The binder covers a patch of nitroreductase made of two helical stretches and their neighboring loops, a surface that mixes charged side chains, small hydrophobic ones and glycines.

Target sequence: MATSTENKIAVHQLIESRWSPRAFTNESVSEEQMETLFEAARWAPSAMNEQPWRFIYATKENREAFDKLFSCLVEGNSWAKNASALFITVAKKNYDFNGKLNSVALHDVGLATGNILLQATDMGLHVHLMGGYDAARAQVVLGIPEGFEPVAMGAVGYAGDPESLPEGLKTRELAPRQRKPLSELAFKGEWNQQ

Starting nanobody: QVQLQESGGGLVQPGGSLRLSCAASGSGFEKYYVGWYRQDPGKGRELVALILKTGIGAYAGSVKGRFTISRDNAKNTVYLEMSSLKPEDTAVYYCNANRLLSEYESLDFWGQGTQVTVSS

In silico complex, binder last:
Amino acid sequence: MATSTENKIAVHQLIESRWSPRAFTNESVSEEQMETLFEAARWAPSAMNEQPWRFIYATKENREAFDKLFSCLVEGNSWAKNASALFITVAKKNYDFNGKLNSVALHDVGLATGNILLQATDMGLHVHLMGGYDAARAQVVLGIPEGFEPVAMGAVGYAGDPESLPEGLKTRELAPRQRKPLSELAFKGEWNQQ
Amino acid sequence: QVQLQESGGGLVQPGGSLRLSCAASGSGFEKYYVGWYRQDPGKGRELVALILKTGIGAYAGSVKGRFTISRDNAKNTVYLEMSSLKPEDTAVYYCNANRLLSEYESLDFWGQGTQVTVSS
């Protein structure tokens, strides 16, 4: 296997080191730590400064709230029951100033969520985002009102021992990190131009 | 495989109460999330109440404070206590037992439904 340490484009340590474990330790995450994550989210940019992101969360010490969040996850994400906290990201669909659809609301929620990931990494925490949840159930179970829609769920905690996972998930946890070549993602001037 | 039979529907005046029952047959009923859904003509089914495996109930905003879901695993039965009923609560009510297998697939078992009519 070829190794390459030359010509690597440098990025911030937090961006490079961030990763999404499924194995978590039993260590608790405090309310103050969760507030810090959402403070980081609060500083994301948004169209018209609309700030369309909302977050519903629970640490595992809030059993009822945690169980409600967990009930929204598909069985393939059952490992998340061992996280120290769960959250769901929610988008406000329309602009306040004219009532019209904010076509970039989900995009802007993604920017806020990206800040959460980096903030967590800086604090020695890890976040695993999940698309495997039932949005219609989340709407009802979490009391999300009309005009708002679920976007993604997340598990928060300290990285644990991959041996605690079922074999299929352990294999994924231990897999080498891979990224597509930059030439497949960034094009000069037109689609697929180099 | 789980089979579900609803009962307890009927005609009631506004402000009245009804108790719906969902009796299950088959094995493993305690391992499912169980919910009550309702359906207006021409619309999809909407989740009204869900009981978690721990016994905690969750409710749609339109019924919160008026409806209570409960579970008796010894009898394989889930109940929906409905109080302060409104004409808007008129619908066919369905019991559902489910497992969310993936983001594209759930295993769902439905009853045949029971009519609730709240006449003004």
């Amino acid at each position: 296997m070829a190794t390459s340490t030359e010509n690597k484009i440098a990025v911030h340590q937090l961006i490079e080191s961030r990763w999404s474990p499924r194995a978590f330790t039993n260590e608790s995450v405090s309310e103050e730590q969760m507030e810090t994550l959402f403070e980081a989210a609060r500083w994301a940019p948004s169209a018209m400064n609309e700030q369309p992101w909302r977050f519903i969360y629970a640490t595992k010490e809030n059993r009822e709230a945690f169980d409600k969040l967990f009930s929204c996850l598909v069985e393939g994400n059952s490992w998340a029951k061992n996280a120290s906290a769960l959250f769901i990201t929610v988008a406000k669909k329309n602009y306040d100033f004219n009532g019209k659809l904010n076509s970039v609301a989900l995009h802007d929620v993604g920017l806020a969520t990206g800040n959460i990931l980096l903030q967590a990494t800086d604090m020695g925490l890890h976040v695993h985002l999940m698309g495997g949840y039932d949005a219609a159930r989340a709407q009802v179970v979490l009391g999300i009102p009309e005009g708002f829609e679920p976007v993604a769920m997340g598990a928060v905690g300290y990285a644990g021992d991959p041996e605690s996972l079922p074999e299929g998930l352990k294999t994924r946890e231990l897999a080498p990190r891979q990224r597509k070549p930059l030439s497949e993602l960034a094009f000069k001037g037109e689609w697929n131009q180099q | 495989q789980v089979q579900l039979q609803e009962s307890g529907g009927g005609l009631v005046q506004p402000g009245g109460s009804l108790r719906l029952s969902c009796a299950a047959s088959g094995s493993g009923f305690e391992k499912y999330y169980v919910g009550w859904y309702r359906q207006d003509p021409g619309k999809g089914r909407e989740l009204v109440a869900l009981i978690l495996k721990t016994g905690i109930g969750a409710y749609a905003g339109s019924v919160k404070g008026r409806f209570t879901i409960s579970r008796d695993n010894a009898k394989n039965t889930v109940y929906l206590e409905m109080s302060s009923l409104k004409p808007e609560d008129t619908a066919v009510y369905y019991c559902n037992a489910n497992r969310l297998l993936s983001e594209y697939e759930s295993l769902d078992f439905w009853g045949q439904g029971t009519q609730v009519t709240v006449s003004s």

All structures and outcomes here are model predictions, and none has been checked by experiment. Numbering runs sequentially along each chain rather than following an antibody scheme. Each round applies swaps to the parent, the best design so far, and is judged against it.

## Round 1

Problem: What follows from L52V and G57W in CDR2?

Solution: The calculation strongly disfavors the pair. Binder Leu52 rests against target Asp67, Lys68 and Ser71, while Gly57 grazes Lys68. The variant cannot be placed reliably; valine may reach too little, or tryptophan may crowd the helix.

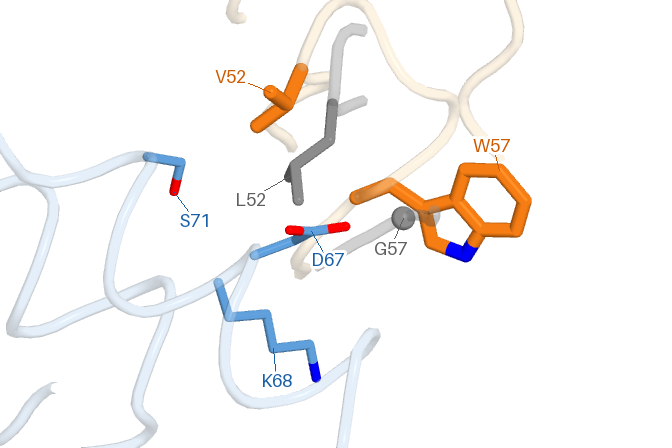
L52V and G57W near Asp67, Lys68 and Ser71, with old side chains gray, new ones orange and target residues blue. Only one of the repeated predictions is pictured each time, with dashes for its possible hydrogen bonds; only those that persist from model to model count as bonds in the text.

## Round 2

Problem: How do A58P and Y59F in CDR2 fare with E103N in CDR3?

Solution: They are predicted to destabilize the complex greatly, leaving no trustworthy pose. In the parent, these positions meet target Val141, Val140 (faintly) and Gly132, respectively. Proline may distort the binder's backbone, but its effect is not isolated.

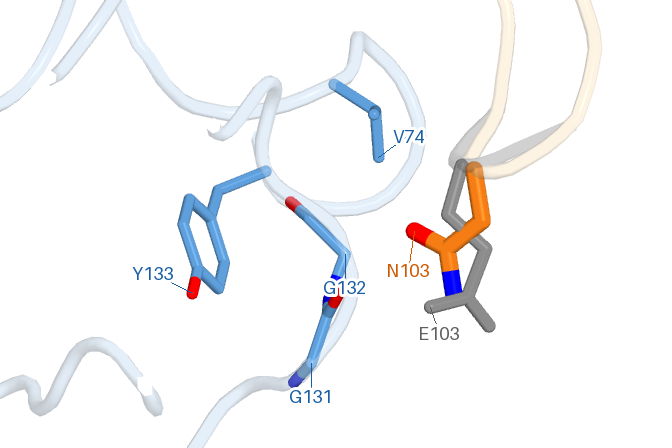
E103N near target Val74, Gly131, Gly132 and Tyr133.

## Round 3

Problem: What about A58W with E103L?

Solution: The modelled interface deteriorates sharply, and the binder's placement becomes uncertain. Tryptophan may not fit where alanine meets target Val141, while leucine removes a carboxylate beside target Gly132.

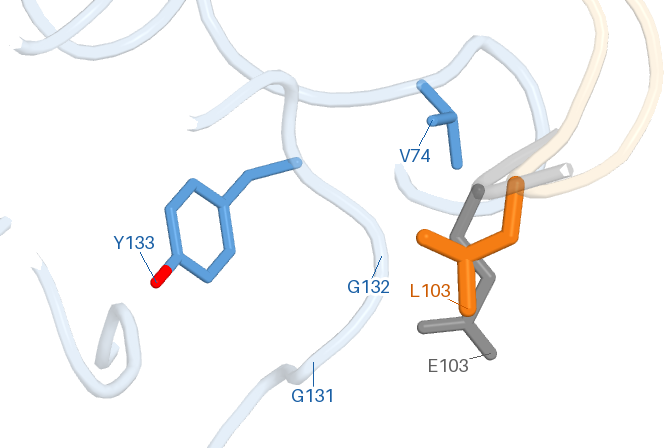
E103L near target Val74, Gly131, Gly132 and Tyr133.

## Round 4

Problem: What do Y33P in CDR1 and L50Y in CDR2 do?

Solution: Together they are computed to be highly unfavorable. Proline removes the ring lying against target Ser71, and tyrosine adds bulk where leucine meets target Arg137. Either could explain why no dependable pose emerges.

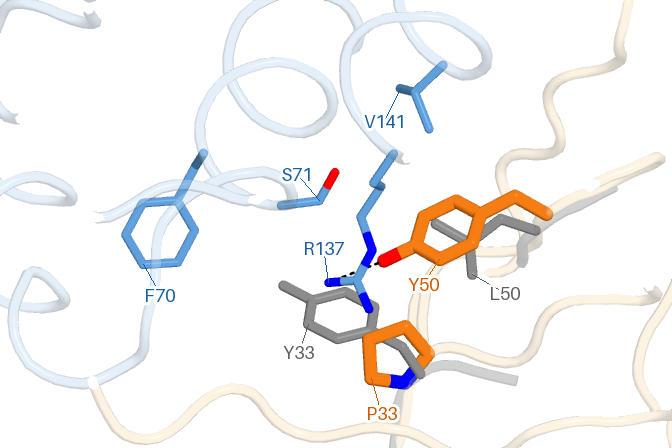
Y33P and L50Y near target Phe70, Ser71, Arg137 and Val141.

## Round 5

Problem: How does CDR2 respond to L50I, L52I and Y59V?

Solution: The modelled interface improves, and this becomes the parent. Ile50 still meets target Arg137, Ile52 keeps Asp67, Lys68 and Ser71, and Val59 stays peripheral. Binder Tyr33, Thr54 and Ile56 gain contacts with Arg137, Asp67 and Lys68, respectively, suggesting that the swaps jointly seat the binder more snugly.

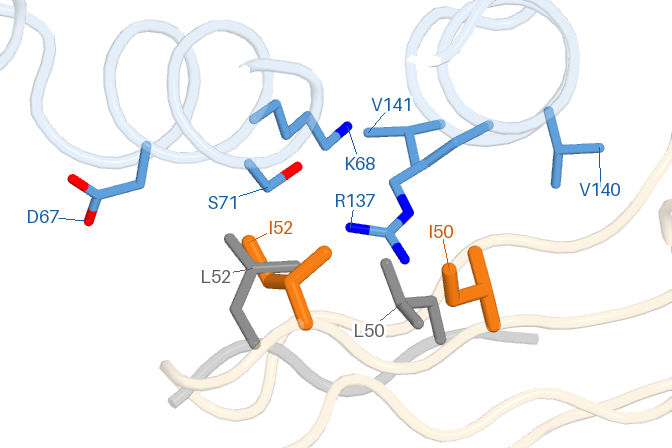
L50I and L52I near target Asp67, Lys68, Ser71 and Arg137.

## Round 6

Problem: What happens with N98Y alone, in CDR3?

Solution: It is predicted to be beneficial and is carried forward. Asparagine's hydrogen bond to target Arg137 gives way to a ring against that arginine, a pairing that often suits its flat, charged group. Binder Tyr37 now hydrogen-bonds to Arg137, Leu47 touches it, and Ile50 reaches target Val141. These gains apparently outweigh contacts lost by binder Tyr33, Thr54 and Ala58.

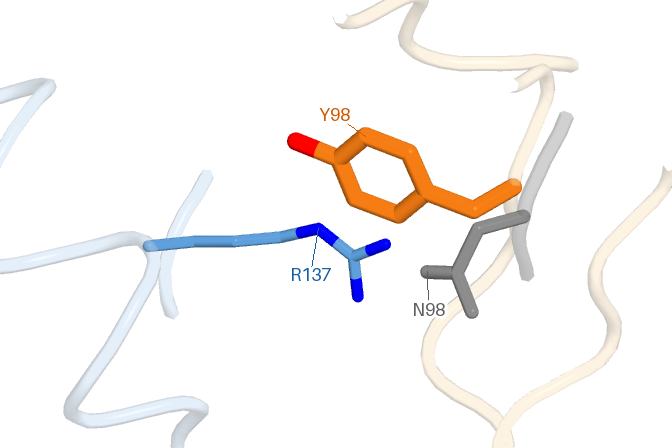
N98Y beside target Arg137.

## Round 7

Problem: What comes of Y33L with the CDR3 swaps L100Q and L101V?

Solution: The set is predicted to be severely deleterious, with no reliable placement. The parent's Leu100 nestles against target Cys72, Val74 and Asp134, its backbone hydrogen-bonding to that of Glu75. Polar glutamine may suit this spot poorly, though Tyr33's ring is also gone. Leu101 only skims the target.

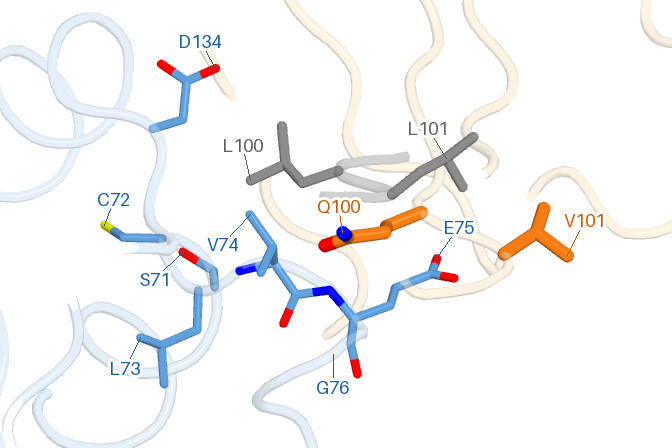
L100Q and L101V laid onto the parent's pose, near target Cys72, Val74, Glu75 and Asp134.

## Round 8

Problem: How does Y33L fare alongside T54D and Y98F?

Solution: The calculation heavily disfavors them. Leu33 touches target Ser71 and Arg137, and Phe98 keeps Arg137, but Asp54 brings negative charge close to target Asp67, a likely repulsion. The binder shifts. Despite some new packing, its Tyr37 and Asn96 lose hydrogen bonds to Arg137, and its Arg99 loses a salt bridge to target Glu75.

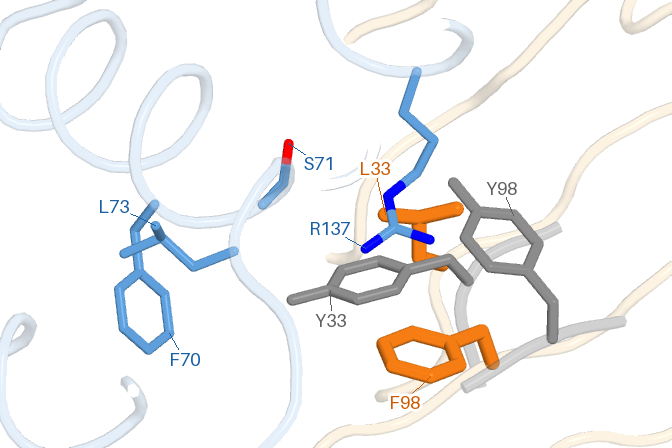
Y33L and Y98F near target Phe70, Ser71, Leu73 and Arg137.

## Round 9

Problem: What do Y98V, R99H and L100Y do to CDR3?

Solution: They are computed to be very unfavorable, and no convincing pose is found. The ring against target Arg137, the arginine paired with Glu75 and the leucine beside Val74 all go at once, so the cause is unclear.

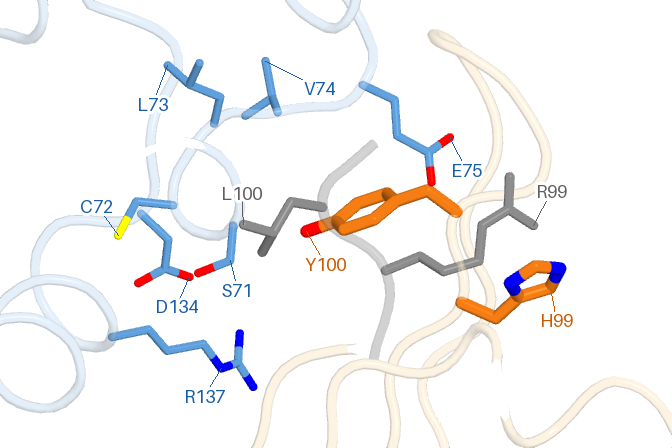
R99H and L100Y laid onto the parent's pose, near target Val74, Glu75, Asp134 and Arg137.

## Round 10

Problem: And L100Y paired with Y98W?

Solution: This is predicted to destabilize the complex substantially. Trp98 still meets target Arg137, but Tyr100 leaves leucine's site for Phe70, Glu75 and Ser78, hydrogen-bonding to the backbone of Ser71 and Leu73. The binder moves, parting its Tyr37 from Arg137 and its Ile52 from Asp67 and Ser71. The larger rings seem to buy new contacts at the expense of better ones.

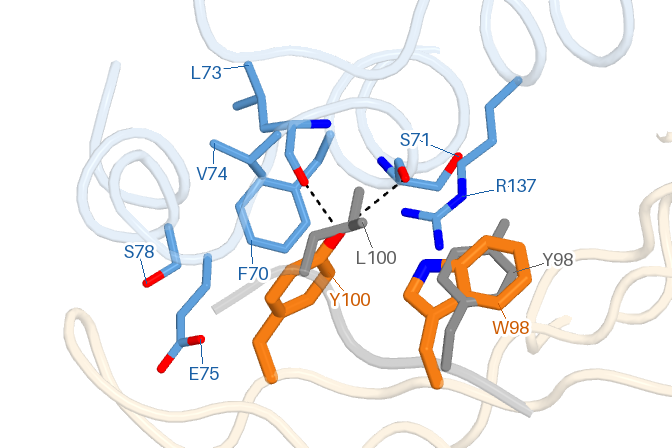
Y98W and L100Y, with the parent laid onto the new pose, near target Phe70, Ser71, Glu75 and Arg137.

## Round 11

Problem: What does I52Q do by itself?

Solution: The modelled interface deteriorates drastically, and the binder has no settled position. Although target Asp67, Lys68 and Ser71 are polar, isoleucine probably covers their carbon-rich parts in a way that flexible, polar glutamine cannot.

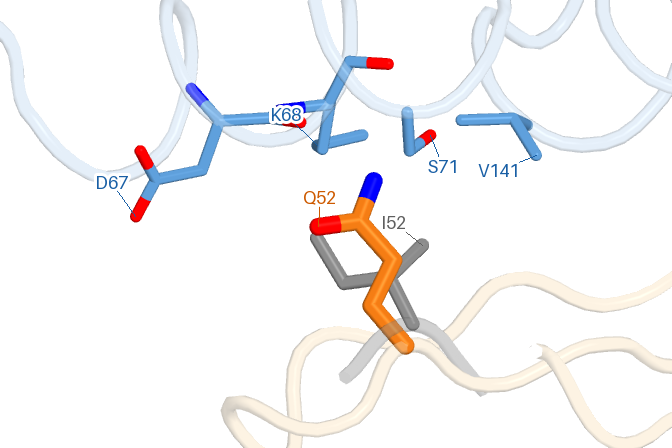
I52Q laid onto the parent's pose, near target Asp67, Lys68, Ser71 and Val141.

## Round 12

Problem: What results from A58S with L101I?

Solution: The calculation favors the pair, giving a new parent. Ser58 keeps alanine's contact with target Val141 and adds a hydrogen bond to its backbone. Ile101, like leucine, only brushes the target's Val74–Gly76 loop, so serine is the likelier contributor, though it is not tested alone.

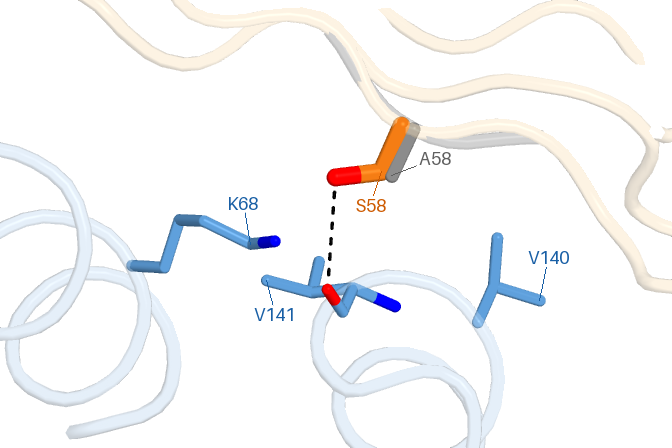
A58S near target Lys68, Val140 and Val141.

## Round 13

Problem: How do I52L, S58I and V59A play out?

Solution: They are predicted to be strongly deleterious. Leu52 retains isoleucine's partners, and Ala59 loses a marginal touch on target Val140. Ile58 meets target Lys68 and Val141 but cannot make serine's hydrogen bond. Its bulk may also explain why binder Ile50 loses Val141 and Ile56 loses Lys68.

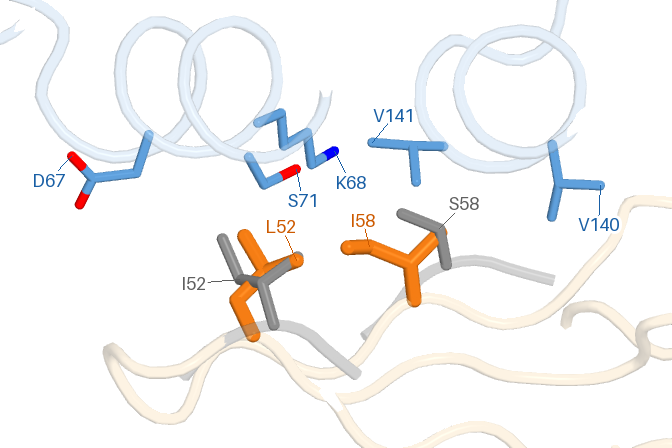
I52L and S58I near target Asp67, Lys68, Ser71 and Val141.

## Round 14

Problem: What follows from Y33F, L100F and S102K?

Solution: The trio is computed to be deeply unfavorable, yielding no credible pose. It removes a hydroxyl near target Ser71, puts a ring in leucine's place beside Cys72 and Val74, and adds charge at the interface's edge. Crowding at binder position 100 would agree with round 10 but remains unproven.

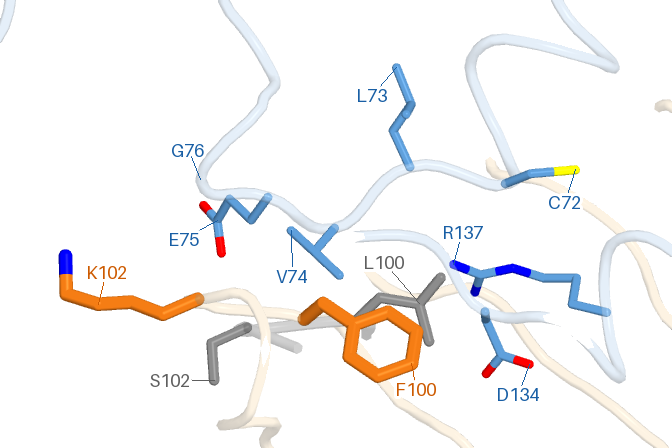
L100F and S102K near target Cys72, Val74, Glu75 and Asp134.

## Round 15

Problem: What about Y33H with T54V?

Solution: They are predicted to stabilize the complex, and both are kept. His33 preserves the contact with target Ser71 using a smaller ring. Val54 rests on target Asp67, which threonine only grazed. Replacing a hydroxyl with a methyl may tighten that fit, though either swap could be responsible.

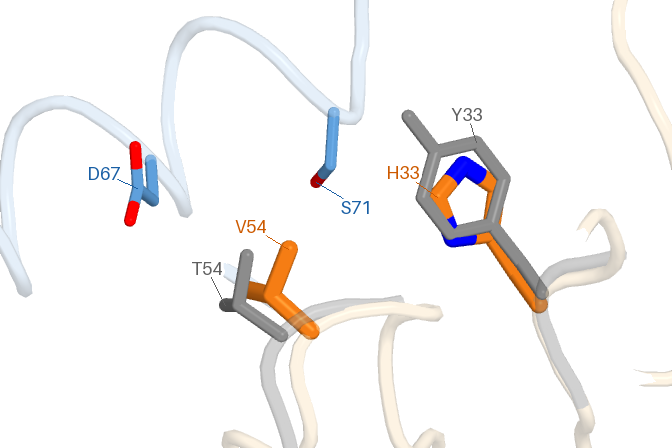
Y33H and T54V beside target Ser71 and Asp67.

## Round 16

Problem: How do I50L, I56M and S102T fare?

Solution: The modelled interface deteriorates greatly. Leu50 keeps target Arg137 and Val141, Met56 adds Asp67 to Glu64 and Lys68, and Thr102 stays marginal beside Val74. These contacts do not explain the decline.

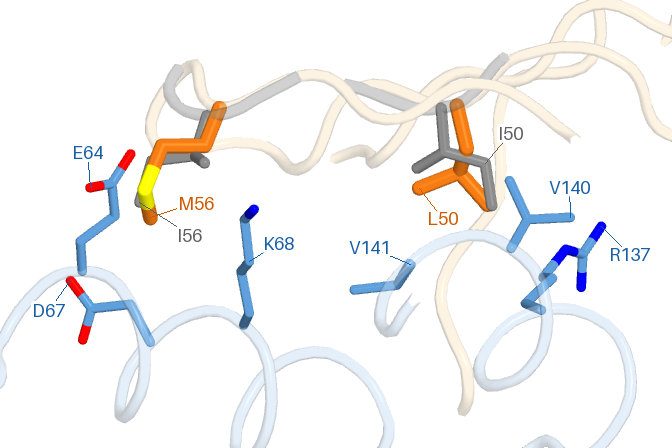
I50L and I56M near target Glu64, Asp67, Lys68, Arg137 and Val141.

## Round 17

Problem: What is the effect of S58W alone?

Solution: The calculation strongly disfavors it and cannot place the binder reliably. Tryptophan removes the hydroxyl bonded to target Val141 and probably overfills the space, consistent with rounds 3 and 13.

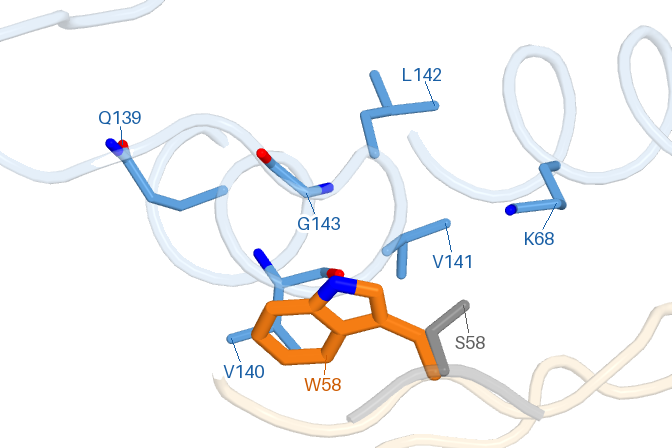
S58W laid onto the parent's pose, near target Lys68, Val140 and Val141.

## Round 18

Problem: What do S58A and the CDR3 swap D108K do?

Solution: They are predicted to destabilize the complex severely. Ala58 still touches target Val141 but loses the hydrogen bond, and binder Leu100 loses target Cys72. Lys108 replaces a salt bridge to target Arg137 with a nearby positive charge. Since earlier parents tolerate alanine, repulsion is the likelier main cause.

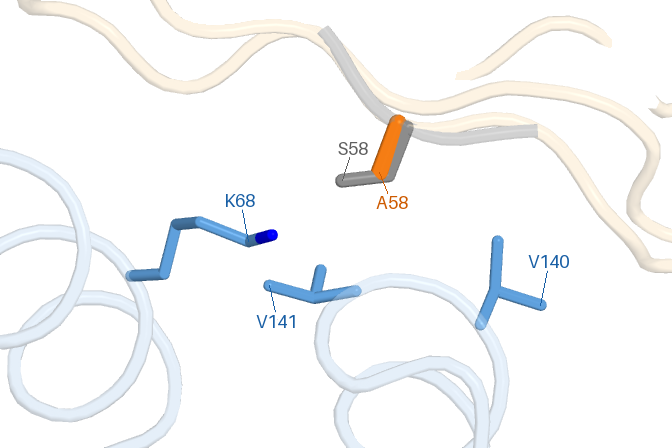
S58A near target Lys68, Val140 and Val141.

## What this surface asks for

The best design comes from round 15 and carries Y33H, L50I, L52I, T54V, A58S, Y59V, N98Y and L101I. The calculation favors it strongly over the start and models its interface with confidence.

Final nanobody: QVQLQESGGGLVQPGGSLRLSCAASGSGFEKYHVGWYRQDPGKGRELVAIIIKVGIGSVAGSVKGRFTISRDNAKNTVYLEMSSLKPEDTAVYYCNAYRLISEYESLDFWGQGTQVTVSS

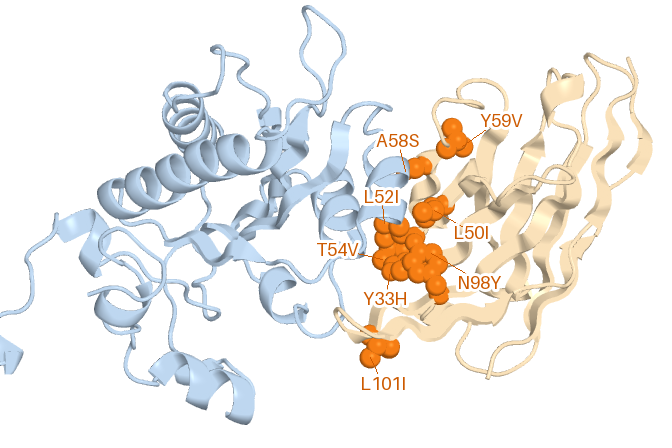
The final complex, with the target pale blue, the binder pale orange and side chains that differ from the start as orange spheres.

The predictions favor surrounding target Arg137 with the binder's Tyr98 ring, hydrogen bonds from Tyr37 and Asn96, a negative charge at Asp108, and hydrophobic Leu47 and Ile50, which also cover target Val140 and Val141, respectively. Binder position 58 appears to need a small side chain, preferably serine for its bond to Val141's backbone.

Along the target helix from Glu64 to Ser71, they favor branched hydrophobic binder residues (Ile52, Val54 and Ile56), with His33 alongside. At the target's loops, the preferred design keeps Leu100 against Cys72, Val74 and Asp134, Arg99 paired with Glu75, and Glu103 hydrogen-bonded to Gly132's backbone.

The clearest things to avoid in the binder are glutamine at 52 and tryptophan at 58. Combined swaps also argue, less directly, against replacing Leu100 with a ring or a polar residue, and against placing like charges beside target Asp67 or Arg137.